The target is an addiction module antitoxin from Alphaproteobacteria.

Target sequence: MAITLENYDSAEHFTDPAAQDELIRDAIEQGDAGYLAHAIGIVLRANGMTKAQSDTGMKRQALYRAFSQAGNPTLDTFLKALKSAGLEITIKHATAA

Starting antibody Fv, numbered sequentially along each chain: VH: EVQLVQSGAEVKKPGSSVKVSCKASGGTFRKFFFSWVRQAPGQGLEWMGVIDVRIRAANYAQKFQGRVTITADESTSTAYMELSSLRSEDTAVYYCARTSNSGFLSGLLEYWGQGTLVTVSS VL: NFMLTQPHSVSESPGKTVTISCTRSSGSIDDNLVQWYQQRPGSAPTTVIYDDDERPSGVPDRFSGSIDSSSNSASLTISGLKTEDEADYYCQSEGDKLYTIVFGGGTKLTVL

Backbone model:
Amino acid sequence: MAITLENYDSAEHFTDPAAQDELIRDAIEQGDAGYLAHAIGIVLRANGMTKAQSDTGMKRQALYRAFSQAGNPTLDTFLKALKSAGLEITIKHATAA
Amino acid sequence: EVQLVQSGAEVKKPGSSVKVSCKASGGTFRKFFFSWVRQAPGQGLEWMGVIDVRIRAANYAQKFQGRVTITADESTSTAYMELSSLRSEDTAVYYCARTSNSGFLSGLLEYWGQGTLVTVSS
Amino acid sequence: NFMLTQPHSVSESPGKTVTISCTRSSGSIDDNLVQWYQQRPGSAPTTVIYDDDERPSGVPDRFSGSIDSSSNSASLTISGLKTEDEADYYCQSEGDKLYTIVFGGGTKLTVL
Repeated sequence: MAITLENYDSAEHFTDPAAQDELIRDAIEQGDAGYLAHAIGIVLRANGMTKAQSDTGMKRQALYRAFSQAGNPTLDTFLKALKSAGLEITIKHATAA
Repeated sequence: EVQLVQSGAEVKKPGSSVKVSCKASGGTFRKFFFSWVRQAPGQGLEWMGVIDVRIRAANYAQKFQGRVTITADESTSTAYMELSSLRSEDTAVYYCARTSNSGFLSGLLEYWGQGTLVTVSS
Repeated sequence: NFMLTQPHSVSESPGKTVTISCTRSSGSIDDNLVQWYQQRPGSAPTTVIYDDDERPSGVPDRFSGSIDSSSNSASLTISGLKTEDEADYYCQSEGDKLYTIVFGGGTKLTVL
């Protein structure tokens, strides 16, 4: 096996829903709210920020800030963004260990 | 304080490659996007590509697709740009530029390195 | 992606007002936020306007940005023109595709 020193995906890779789901799952597993916000931001950008602005009622600048790695969107903002992105969230009780 | 310090000037022969480094300070390196922009003598700014360090994704301007590779090393907080198959037309100042502390915000290139002159001559 | 077209040069006298245009070739100028950079000879660019009309700290309020949807363009306006404003100016925005950046061709401002 050859050593691959630095492998970076093309940004077009993240227009694929399966790649987007993987990114979101990774962010959730790490428990990093900023990373999750960033992952949602990538999906919104891939779908078009004009659409996201229309669907959420937010100014574009506000969307970019909320869905960056330093962002901390309100729960209301987060839910609106999911709806705009065509994403749904399911919550279930964890299985006792 | 934010600083982007680039590697020194290089003189290269046609057909060779150059790798320019950009060491970043200030903030958390993996939260940033780094773009590379070049400027030939007397010419305008020409965007070459960008890297999203956190998700390890890169995108390149069509003109440079296949010749440019942008990477980052989190352990040294350094972004790199490598341009292959150099021609005399690649003689330019190469800048690295970084987004603000909040990631890729609206496409703004808020912080710029000092520039690296790459001269390609036979 | 689209192009951003700027005049090659503009000139005006000290104390007057100059406006530099930035016209988007396809799609709407409203789709992506516009930045403006100033570049003096031998120096890296610096931001004078971001997010269409915001000024970074330290940039005089005589610099302003605006968007005109009807002409599909952005504008940088510099009032009370000073000789130190003589520089190249570039508009820039995100492109249509994920992780793309588009620069205008640049405008040389001469203050005579």

All structures and binding effects described here are computed predictions, not measurements.

The first variant combines H:I55→L in the heavy chain with L:D30→G/L:N32→G in the light chain, and is expected to help binding. H:L55 keeps the isoleucine's contacts with F14, L23 and I42 (target residues carry no prefix) and also reaches Y35 and H38. Leucine branches farther from the backbone, which may suit this largely nonpolar patch. L:G30 gives up a backbone hydrogen bond to R60, while L:G32, like the asparagine before it, only grazes that arginine. The gain cannot be assigned to any one mutation. This variant becomes the reference, the design on which further mutations are made and judged.

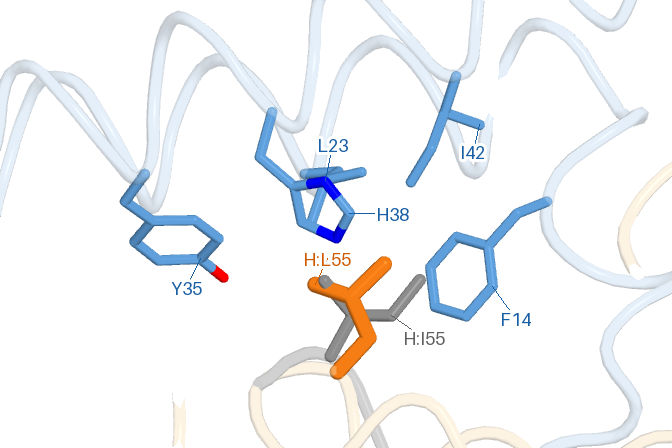
H:I55→L beside F14, L23, Y35, H38 and I42, with the old side chain gray, the new one orange and target residues blue. Throughout, dashed lines are the polar contacts of just the one model drawn; the text follows the consensus of the predictions, so the two can differ.

L:E94→V is expected to hurt. The glutamate, in CDR-L3, forms salt bridges with R45 and R60, and both hydrogen-bonds to and rests against Y64. Valine merely lies against R45. The likely cost is the loss of a negative charge between the target's arginines, and the reference stays as it is.

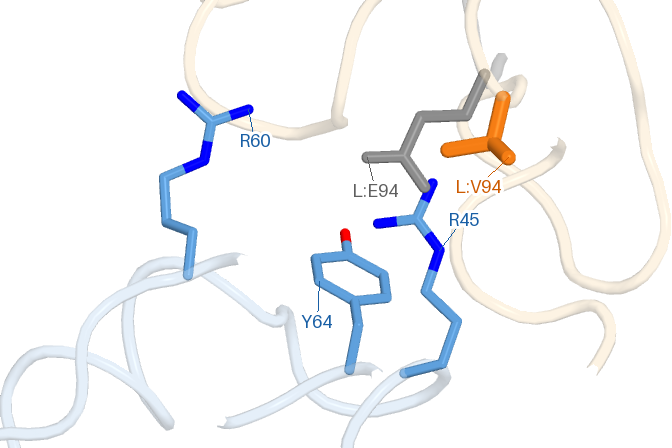
L:E94→V with target residues R45, R60 and Y64.

In CDR-H3, H:L105→D is expected to hurt. Leucine fits against G41, R45 and Y64, whereas aspartate makes only a backbone hydrogen bond with R45. L:G95 and L:D96 also lose their backbone hydrogen bonds to that arginine. Despite the nearby positive charge, this position seems to call for nonpolar bulk, and leucine stays.

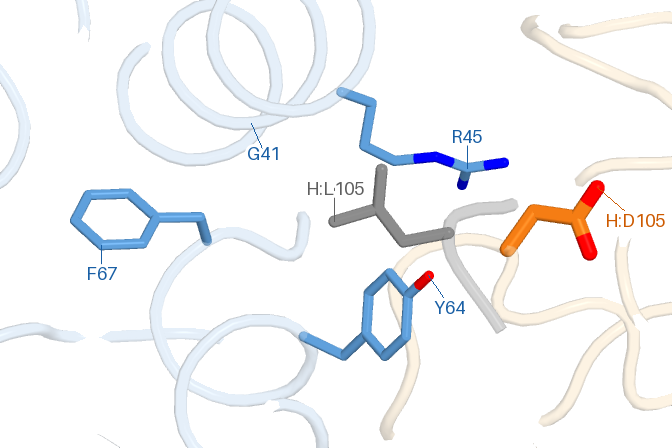
H:L105→D amid target residues G41, R45, Y64 and F67.

The variant H:F33→Y/H:R54→K/L:E94→K is expected to hurt greatly. In the reference, H:F33 touches H38, while H:R54 pairs with D32, hydrogen-bonds to Q30 and Q69, and lies against Y35. The variant cannot be placed reliably on the target, so its contacts are unknown. Repulsion of L:K94 by R45 and R60 is plausible, but the heavy-chain mutations may contribute too. None is kept.

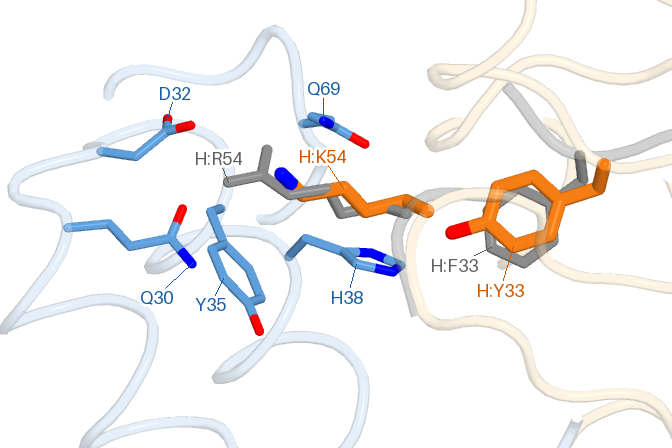
H:R54→K/H:F33→Y with target residues Q30, D32, Y35, H38 and Q69.

Pairing H:A57→G with H:S102→M is expected to hurt. In CDR-H2, glycine loses the alanine's contact with F14, and the flanking H:R56 and H:A58 lose their main-chain hydrogen bonds to D9, perhaps because the loop becomes more flexible. In CDR-H3, methionine only skims the target, as serine does, and offers little in return. The pair is set aside.

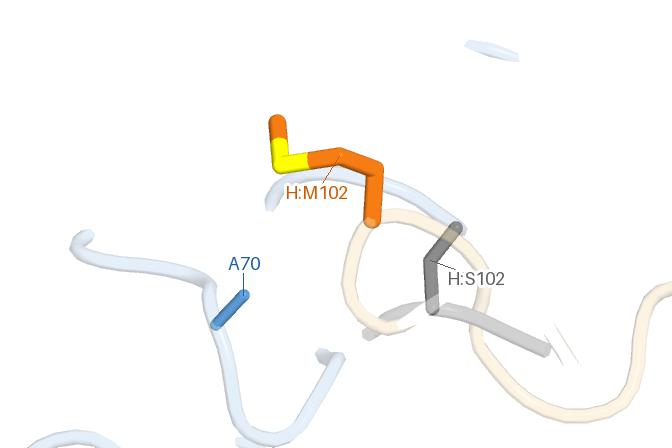
H:S102→M near target A70, with the old binder superimposed on the new pose.

H:F33→V/H:S102→Y is expected to help. Valine in CDR-H1 gives up H38 and finds no stable partner. Tyrosine, however, settles against R65 and A70, where serine makes only glancing contact with the target. Its broad ring may supply useful packing surface, although neither mutation is tested alone. Both enter the reference.

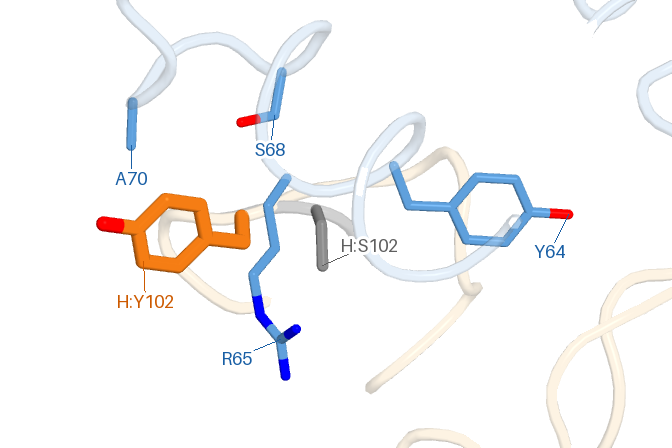
H:S102→Y beside target residues Y64, R65, S68 and A70.

On this background, H:A57→E/H:N101→I/H:L105→M is expected to hurt. H:E57 keeps F14 and adds a hydrogen bond to S10. H:I101 replaces a main-chain hydrogen bond to A70 with simple packing, and H:M105 retains G41, R45 and Y64 but loses F67. The CDR-H3 losses may outweigh the new polar contacts, and the reference is unchanged.

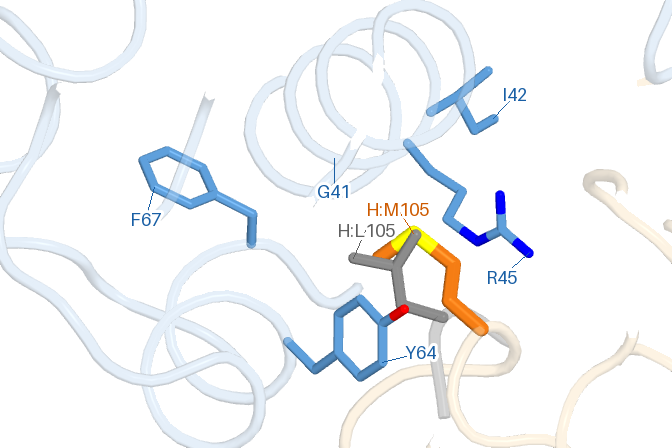
H:L105→M among target residues G41, I42, R45, Y64 and F67.

The single CDR-H1 mutation H:K31→N is expected to help. Asparagine stays against Q69 but lacks the backbone hydrogen bond seen with lysine, so the local contacts do not explain the gain. Elsewhere, H:F104 gains contact with S68, and L:E94 forms its salt bridge with R60, which is absent from the preceding reference. A subtle shift in the overall fit may be responsible. H:N31 is carried forward.

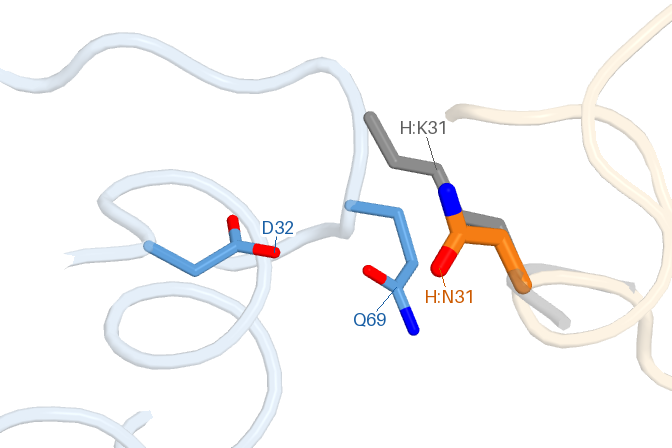
H:K31→N next to target residues D32 and Q69.

Shortening the CDR-L3 acid with L:E94→D is expected to hurt. Aspartate still pairs with R45, but the salt bridge to R60 and the contacts with Y64 disappear. Charge alone therefore seems insufficient: glutamate's extra methylene probably gives it the reach to engage the whole cluster. Glutamate is retained.

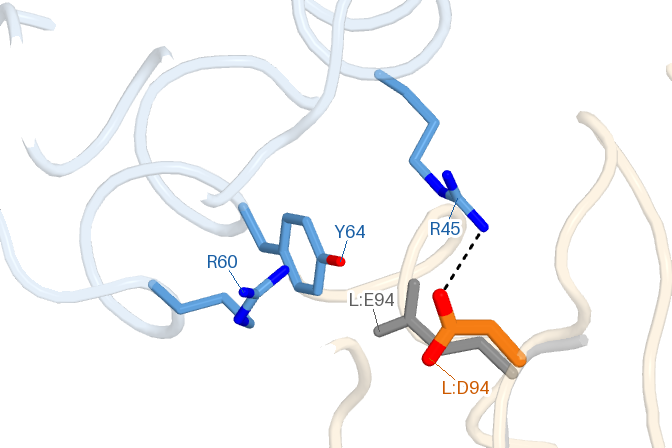
L:E94→D with target residues R45, R60 and Y64.

Together, H:F104→M/H:L105→D/L:G32→A are expected to hurt greatly. The phenylalanine lies against H38, I42 and S68, whereas methionine holds no lasting contact. H:D105 now forms a salt bridge with R45 and a hydrogen bond to H38, but gives up G41 and Y64. L:A32 remains at the fringe of R60, and L:E94 loses its bridge to that residue. The new polar bonds apparently cannot replace the hydrophobic packing of CDR-H3, and the variant is dropped.

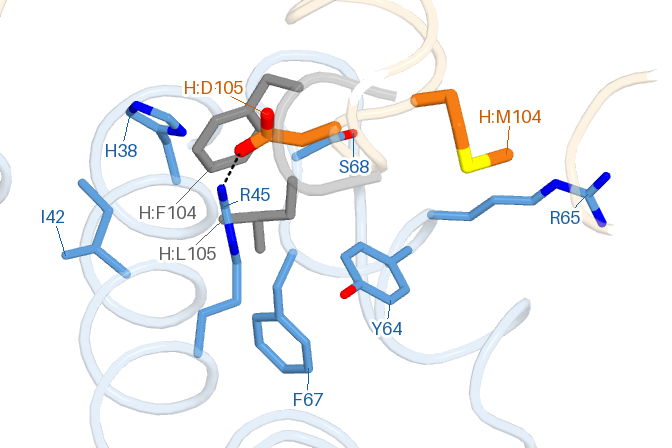
H:L105→D/H:F104→M with target residues H38, I42, R45, Y64, R65, F67 and S68.

H:L55→N/H:Y102→I is expected to hurt severely. Asparagine keeps F14 and hydrogen-bonds to Y35, but loses L23 and I42. Isoleucine keeps R65 and exchanges contact with A70 for a backbone hydrogen bond to S68. A polar amide is probably a poor match for the nonpolar patch, though removing the tyrosine ring may also matter. Both reference residues remain.

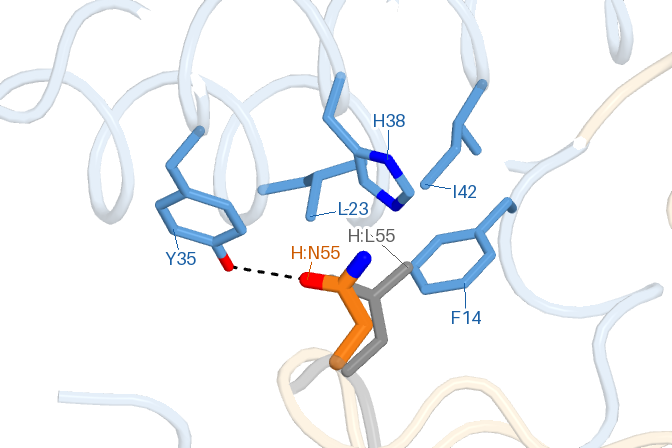
H:L55→N beside target residues F14, L23, Y35, H38 and I42.

Adding a hydroxyl through H:F104→Y is expected to hurt. Tyrosine still touches H38 and S68, and even hydrogen-bonds to H38, but it no longer meets I42. Methionine at this position also loses I42, which suggests that this nonpolar contact is worth more than an added hydrogen bond. Phenylalanine stays.

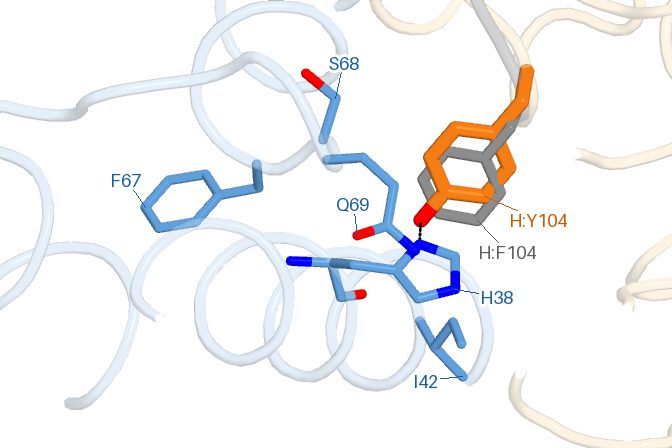
H:F104→Y among target residues H38, I42, F67, S68 and Q69.

The CDR-H2 variant H:D52→Y/H:R56→N/H:A57→Y is expected to make little difference. H:Y52 loses the aspartate's hydrogen bond to H38, and H:N56 loses the salt bridge to E6, the contact with Y8 and the main-chain bond to D9. In exchange, H:Y57 keeps F14 while resting on A11 and bonding to its backbone, and H:N101 gains main-chain bonds to Q69 and A70. Gains and losses appear to cancel, and the reference stands.

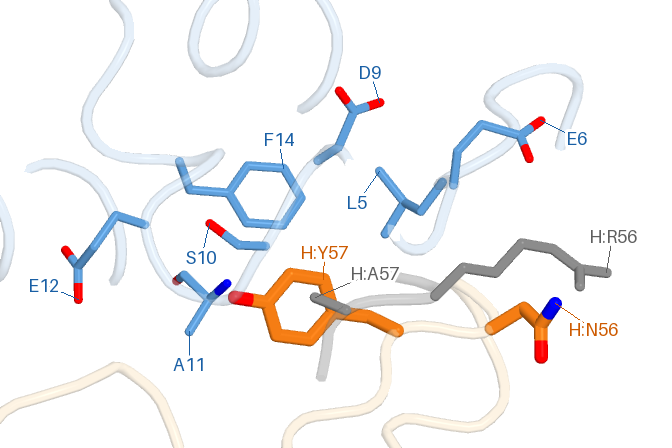
H:A57→Y/H:R56→N with target residues L5, E6, D9, S10, A11, E12 and F14.

With H:A58→V/L:D51→S, binding is expected to stay about the same. Valine adds contact with Y8 and preserves the main-chain hydrogen bonds to D9 and A11, which do not directly involve the side chain. In CDR-L2, serine touches Q61 just as aspartate does. Both mutations seem tolerated, but neither is adopted.

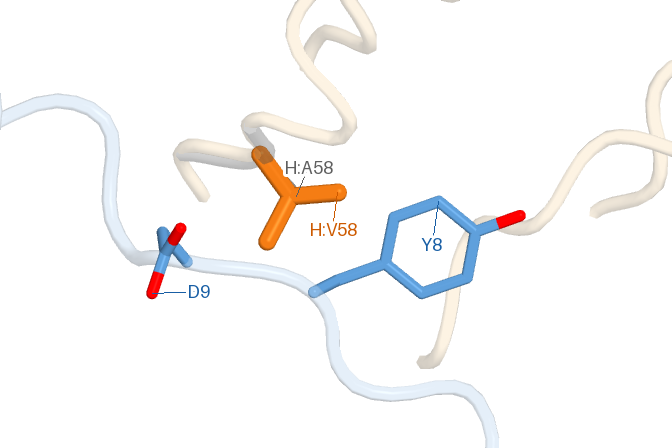
H:A58→V alongside target residues Y8 and D9.

In the light chain, L:G32→D/L:E94→F is expected to hurt greatly. The new CDR-L1 aspartate forms a salt bridge with R45, where glycine only brushes R60. Phenylalanine leans on R45 without the glutamate's salt bridges or its hold on Y64, and H:F104 loses S68. An acid supplied from a neighboring loop apparently cannot stand in for L:E94, so the reference is kept.

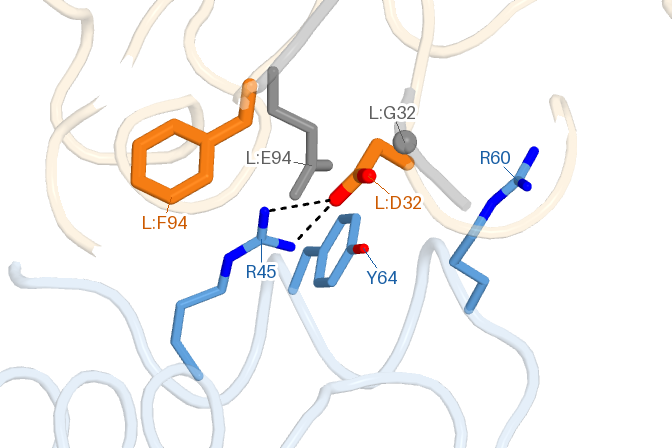
L:E94→F/L:G32→D with target residues R45, R60 and Y64.

The best design overall carries H:K31→N/H:F33→V/H:I55→L/H:S102→Y and L:D30→G/L:N32→G. It is predicted to bind far better than the starting antibody, and its interface is modelled with confidence.

Final sequence: VH: EVQLVQSGAEVKKPGSSVKVSCKASGGTFRNFVFSWVRQAPGQGLEWMGVIDVRLRAANYAQKFQGRVTITADESTSTAYMELSSLRSEDTAVYYCARTSNYGFLSGLLEYWGQGTLVTVSS VL: NFMLTQPHSVSESPGKTVTISCTRSSGSIGDGLVQWYQQRPGSAPTTVIYDDDERPSGVPDRFSGSIDSSSNSASLTISGLKTEDEADYYCQSEGDKLYTIVFGGGTKLTVL

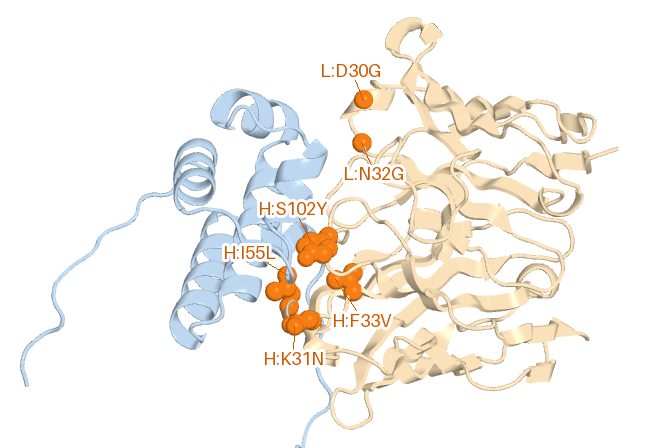
The whole final complex, with the target pale blue, the binder pale orange and side chains that differ from the start as orange spheres.

Against this target, the predictions favor hydrophobic packing beside a precisely placed negative charge. Single mutations give the clearest evidence: L:E94 for its charge and its reach to R45, R60 and Y64, H:F104 for a nonpolar ring against H38 and I42, and H:L105 for aliphatic bulk against G41, R45 and Y64. Asparagine is also preferred to lysine at H:31, for less obvious reasons. Combined mutations support, less directly, leucine at H:55 against F14, L23 and I42, tyrosine at H:102 against R65 and A70, and possibly arginine at H:54 near D32. Positions H:52, H:56, H:58 and L:51 look more permissive in the combinations tried.

The predictions disfavor shortening, neutralizing or reversing the acid at L:94, and making H:104, H:105 or probably H:55 more polar. At these packing positions, a new hydrogen bond or salt bridge is not expected to repay the nonpolar contact it displaces.